The target was allophycocyanin alpha chain 2 from Microchaete diplosiphon.

Target sequence: SIITKMILNADAEVRYLTPGELDQINIFVKSSQRRLQLVEALTQSRATIVKQAGKDIFQRFPRLVAPGGNAYGENMTATCLRDMDYYLRLITYSVAAGDTTPIQEIGIVGVRQMYRSLGTPIDAVAESVRAMKNITTSMLSGEDASEVGTYFDYLITNLQ

Starting nanobody, numbered sequentially along the chain: EVQLVESGGGLVKPGGSLRLSCAASGRTSSIRTMAWFRQAPGKEREFVSAIRDDGSTGYADSVKGRFTISRDNAKNSLYLQMNSLRAEDTAVYYCAAALLKPPFDDAELYNYWGQGTLVTVSS

Computed backbone of the complex, before any changes:
Amino acid sequence: SIITKMILNADAEVRYLTPGELDQINIFVKSSQRRLQLVEALTQSRATIVKQAGKDIFQRFPRLVAPGGNAYGENMTATCLRDMDYYLRLITYSVAAGDTTPIQEIGIVGVRQMYRSLGTPIDAVAESVRAMKNITTSMLSGEDASEVGTYFDYLITNLQ
Amino acid sequence: EVQLVESGGGLVKPGGSLRLSCAASGRTSSIRTMAWFRQAPGKEREFVSAIRDDGSTGYADSVKGRFTISRDNAKNSLYLQMNSLRAEDTAVYYCAAALLKPPFDDAELYNYWGQGTLVTVSS
């Protein structure tokens, strides 16, 4: 979490938390109800977000589902949708934690392993995450849209 | 978890009025959008009206000027005032709630649904 990162930074410098660090912790604590409501909202909507993002990607990249494509057949299509659900789940973890640590520690290795085992082109993976970002943030406003968008962008950047 | 219970349906003559209610219970503080949908026999479910937590509203073209949506946040209740009713308004009316701010008419993005209340407009 953001709190853990601040503590580790302070300890590395052999110092106590600064007033600025305490202000950041207070902002994190005050935002917790908003962030947990956002996690619940994304969790409850996950199936539809993934379904709509999948439709968008398969329409834009029909070769993925055609014979010879990476998502050809019901098994490979289901695997691609499962992977998209995983990306969204990582975003919900980052919303809960208040930072990108879950994406860094859980997601980067896991996502790369998934696309390598399937042979999926990296640009198709990035576009599927972008489709989910667009759909998800279109249903959010203000701080929620900005925060979720930032976590999606971090994942996209670190896949490429 | 959110539970939605509709009431106020019934039989009414053309030109008449009805007021539908939807009581929300459970984790209602997370609700961002509430809506009414309806489904006539043999037809697909269609959007009627929605209201967001900021008070903004939307209406299907077929009901504009005749129906009014409102929300009482203190009572966790949603209302639909239906005036100048027509035979084509006959349907089961469903209350729906979304934890996000979806397009008003995208039913797939509403997380919770009531059981429905029947409105029959008949001579």

All structures and binding outcomes here were predicted by computation, not measured in an assay.

## Trial 1: E108Q

The binder's Glu108, in CDR3, made a salt bridge with target Lys51 and a backbone hydrogen bond to Thr48. E108Q pushed predicted binding sharply downward and was dropped.

Glutamine kept the backbone bond but lost the salt bridge, suggesting that the negative charge mattered. Elsewhere, binder Ser29 gained a hydrogen bond to target Gln37, and binder Asn111 lost one to target Gln44.

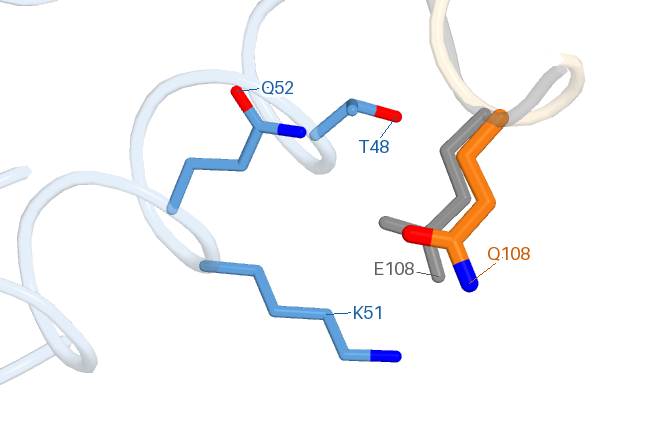
E108Q, with the old side chain gray, the new one orange, and target Thr48, Lys51 and Gln52 blue. Throughout, dashed lines are the polar contacts of just the one model drawn; a bond that most other predictions lack is treated as absent in the text.

## Trial 2: L100I

L100I replaced a CDR3 leucine that rested against target Ala41 and Met139. The variant's predicted affinity came out far behind that of the working design, still the starting nanobody.

No reliable bound arrangement emerged. Isoleucine is similarly hydrophobic, so its branching nearer the backbone may have spoiled the fit.

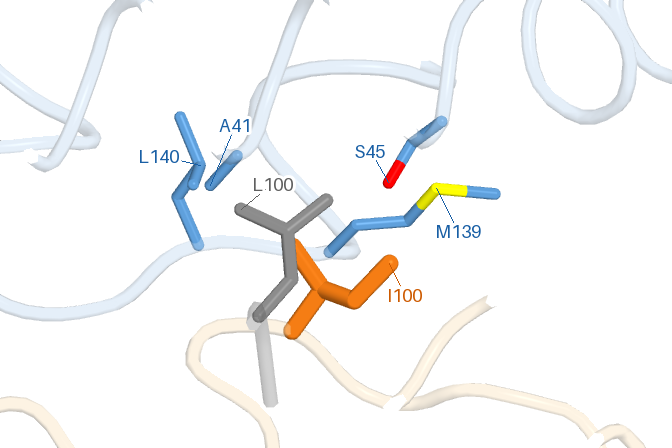
L100I beside target Ala41, Ser45, Met139 and Leu140.

## Trial 3: N111A

Asn111 in CDR3 hydrogen-bonded to target Ser45 and the backbone of Gln44. N111A was predicted to impair binding severely and was discarded.

The binder could no longer be placed with confidence. Alanine's side chain cannot form hydrogen bonds, so the loop may have lost a polar anchor.

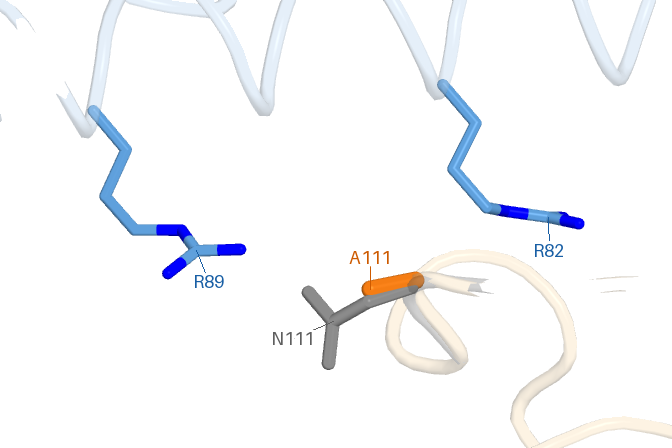
N111A, with the old binder laid onto the new pose and target Arg82 and Arg89 drawn.

## Trial 4: E108N

E108N replaced the CDR3 glutamate that contacted target Thr48 and Lys51. Taken alone, it probably weakened modelled binding, and glutamate stayed.

Asparagine kept the backbone bond but, like glutamine, lost the salt bridge, again the likely cost. Binder Asp106 lost its bond to target Gln52, while new contacts from binder Arg27, Ser29 and Leu100 may have partly compensated.

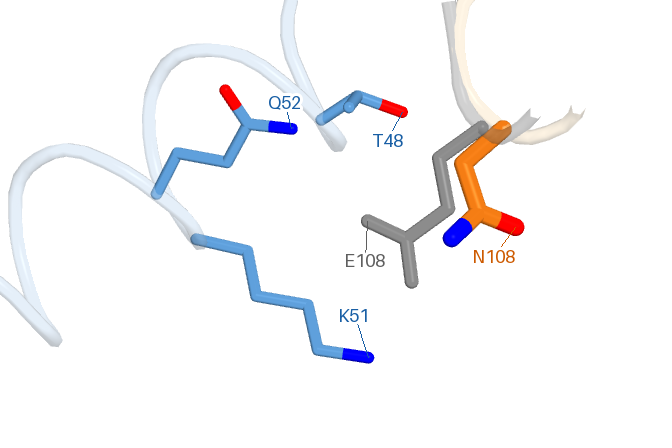
E108N beside target Thr48, Lys51 and Gln52.

## Trial 5: K101R

Lys101 in CDR3 made a backbone-to-backbone hydrogen bond with target Met139 and also bonded to Ser141. The K101R variant was a keeper: it was predicted to bind better and became the working design.

Arginine preserved both bonds and also lay against Met139, while binder Leu100 reached target Leu140. The larger side chain probably fitted more snugly where this target helix runs into a loop.

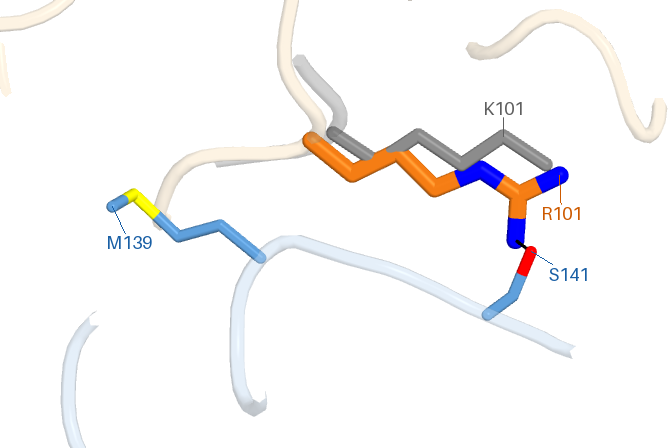
K101R beside target Met139 and Ser141.

## Trial 6: R32M

Arg32 in CDR1, initially hydrogen-bonded to target Gln37, now formed a salt bridge with target Asp144. R32M drove computed binding steeply downward and was dropped.

The complex was too uncertain for its contacts to be read. Methionine is long but uncharged, so losing the charge pair was a plausible cause.

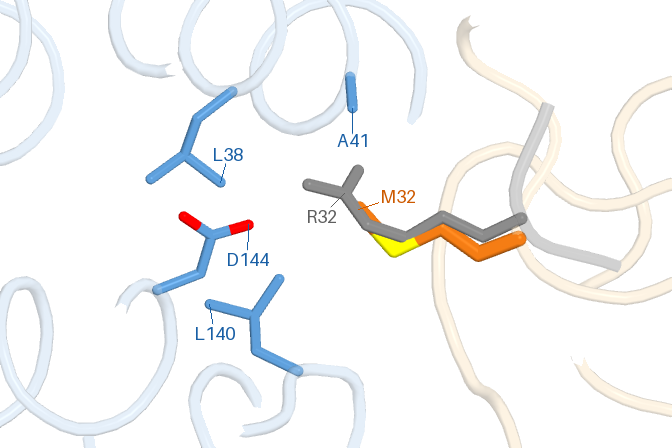
R32M beside target Leu38, Ala41, Leu140 and Asp144.

## Trial 7: L99S

L99S replaced a CDR3 leucine lying across the target helix at Glu40, Ala41 and Gln44. Set against the working design, the variant came out behind in predicted affinity, so leucine stayed.

Serine still touched Ala41 and Gln44 and hydrogen-bonded to the latter, but missed Glu40. Binder Arg101, Asp106 and Glu108 each lost a hydrogen bond, suggesting that leucine's nonpolar bulk helped seat the whole loop.

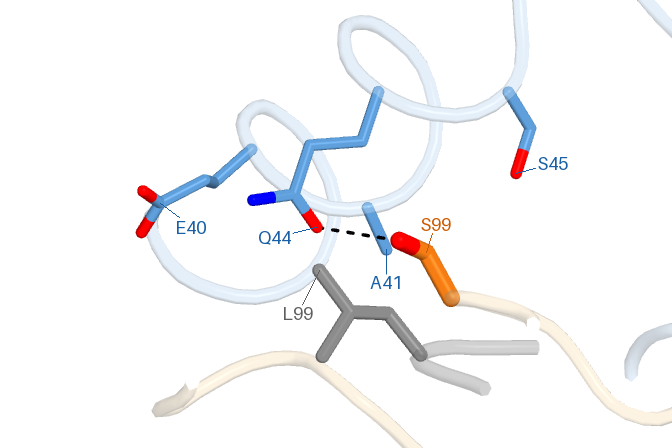
L99S beside target Glu40, Ala41, Gln44 and Ser45.

## Trial 8: R101V

Binder Arg101 lay against target Met139, bonding to its backbone and to Ser141. R101V was expected to weaken binding greatly and was discarded.

Valine kept the backbone bond and touched target Met139 and Leu140, but lost Ser141. Binder Leu100 also lost its contact with Leu140. A short, branched side chain probably covered too little of the target loop.

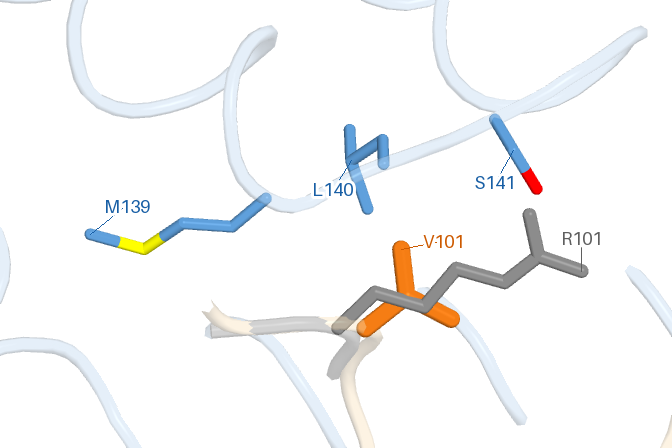
R101V beside target Met139, Leu140 and Ser141.

## Trial 9: R101Y

R101Y put an aromatic ring in place of the same arginine, which engaged target Met139 and Ser141. The variant was predicted to bind about as tightly as the working design, which kept arginine.

Tyrosine retained the backbone bond and lay along target Met139, Leu140 and Ser141. Its broad ring apparently made up for the missing hydrogen bond to Ser141, as valine had not.

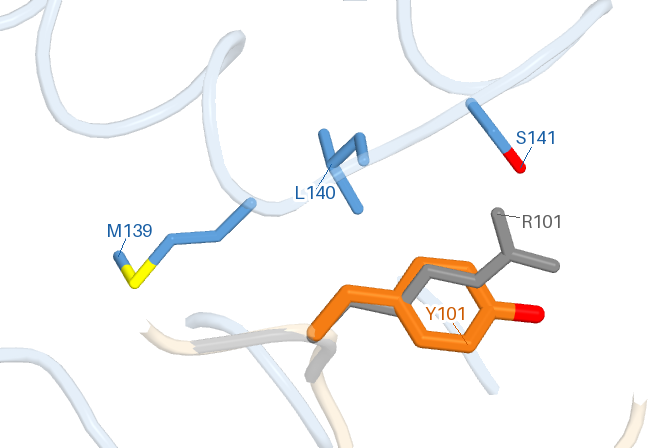
R101Y beside target Met139, Leu140 and Ser141.

## Trial 10: L99H

L99H exchanged the binder leucine touching target Glu40, Ala41 and Gln44 for a polar ring. The variant was one to drop, with far worse predicted binding.

Like serine, histidine lost Glu40, and binder Asp106 and Glu108 lost hydrogen bonds. Binder Leu100 traded target Leu140 for Ser45 and Ile49, again suggesting a shifted loop.

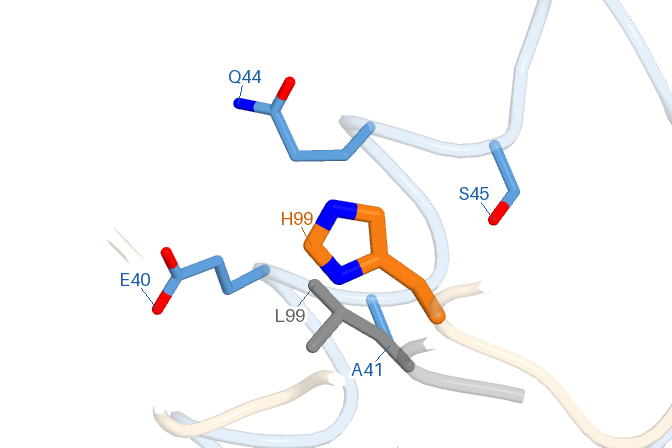
L99H beside target Glu40, Ala41, Gln44 and Ser45.

## Trial 11: D106Y

Asp106 in CDR3 hydrogen-bonded to target Gln52. D106Y probably pushed modelled binding downward and was not kept.

Tyrosine also bonded to Gln52, so the contacts did not explain the result.

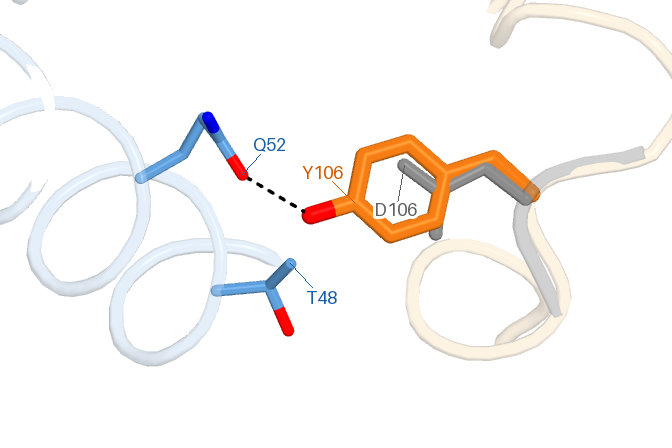
D106Y beside target Thr48 and Gln52.

## Trial 12: S29H

In the working design, Ser29 of CDR1 hydrogen-bonded to target Gln37. The computed affinity of the S29H variant came out behind, and serine stayed.

Histidine only grazed Gln37, although binder Arg27 gained packing against target Glu40. The ring may have been too bulky to reproduce serine's bond.

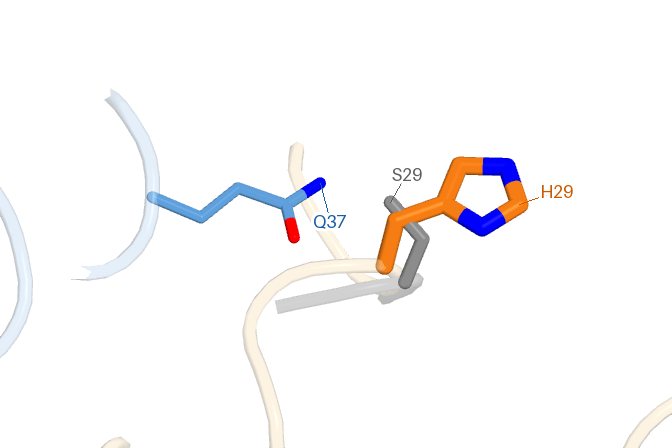
S29H beside target Gln37.

## Trial 13: D105G

Asp105 in CDR3 had no consistent contact with the target. D105G was predicted to improve binding slightly and joined K101R in the working design.

Glycine made no lasting contact either, leaving the gain unexplained. Greater backbone freedom or removal of a charge might have helped.

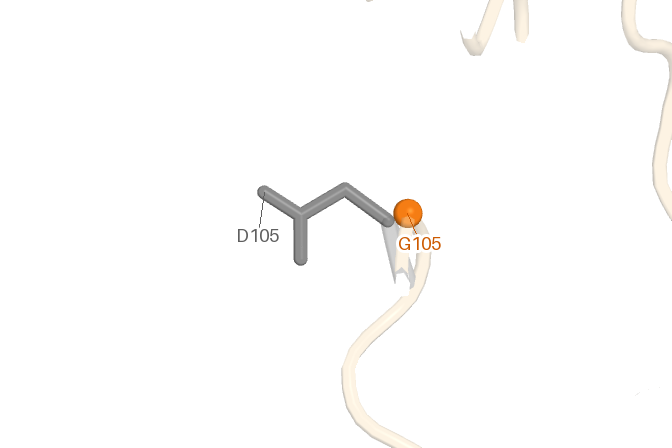
D105G, with no target residue close enough to be drawn.

## Trial 14: L109F

Leu109 in CDR3 sat against target Thr48 and Met139. The L109F variant was predicted to bind more tightly than the working design and was carried forward.

Phenylalanine kept both contacts and added target Ser45, Ile49 and Gln52, while binder Glu108 gained a hydrogen bond to Gln52. The larger ring probably filled the partly hydrophobic space between the target helices more completely.

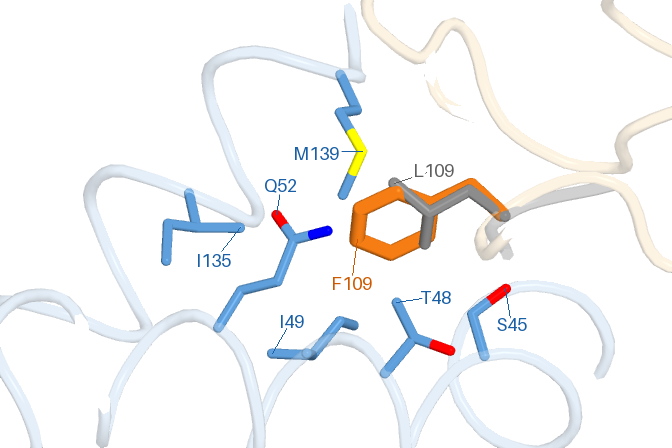
L109F among target Ser45, Thr48, Ile49, Gln52, Ile135 and Met139.

## Trial 15: Y112N

Tyr112 in CDR3 hydrogen-bonded to target Gln44. Y112N brought no clear gain or loss in predicted binding, and tyrosine stayed.

Asparagine scarcely reached Gln44, suggesting that the bond contributed little.

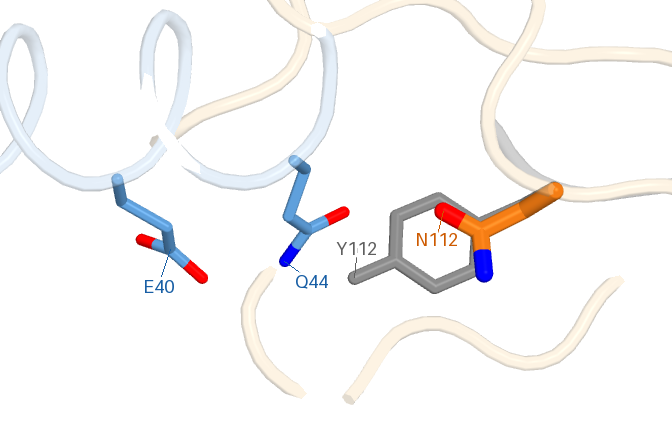
Y112N beside target Glu40 and Gln44.

## The resulting design

The best design carried K101R/D105G/L109F. It had a confidently modelled interface and was predicted to bind far better than the starting nanobody.

Final sequence: EVQLVESGGGLVKPGGSLRLSCAASGRTSSIRTMAWFRQAPGKEREFVSAIRDDGSTGYADSVKGRFTISRDNAKNSLYLQMNSLRAEDTAVYYCAAALLRPPFGDAEFYNYWGQGTLVTVSS

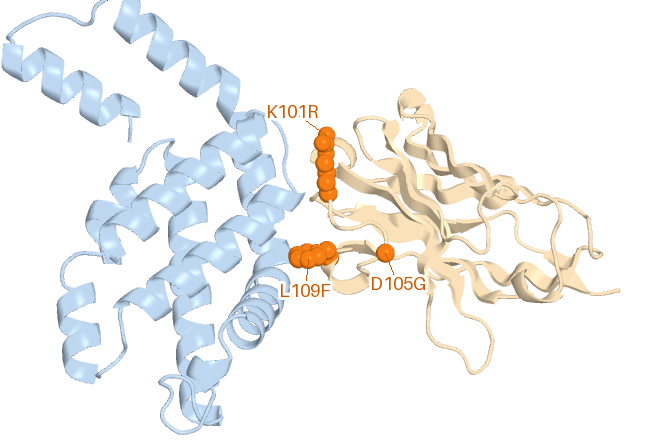
The final complex, with the target pale blue, the binder pale orange and the K101R/D105G/L109F replacements as orange spheres.

## What the predictions favored

CDR3 carried most of the interface. The predictions favored a nonpolar core of binder Leu99, Leu100 and Phe109 against the target helices around Ala41, Ile49 and Met139. At binder position 101 they favored a large side chain, arginine or tyrosine, that lay against target Met139 and reached Ser141.

Around that core, they favored complementary charges: binder Glu108 opposite target Lys51, and binder Arg32 opposite target Asp144. The salt bridge from binder Arg27 to target Glu40 persisted but went untested. Compact hydrogen-bonding residues were preferred at binder Ser29, Asn111 and probably Asp106. Glycine at 105 helped slightly, and position 112 tolerated asparagine.

The predictions argued against neutralizing binder positions 32 or 108, making 99 polar, and placing isoleucine at 100, valine at 101, alanine at 111 or histidine at 29.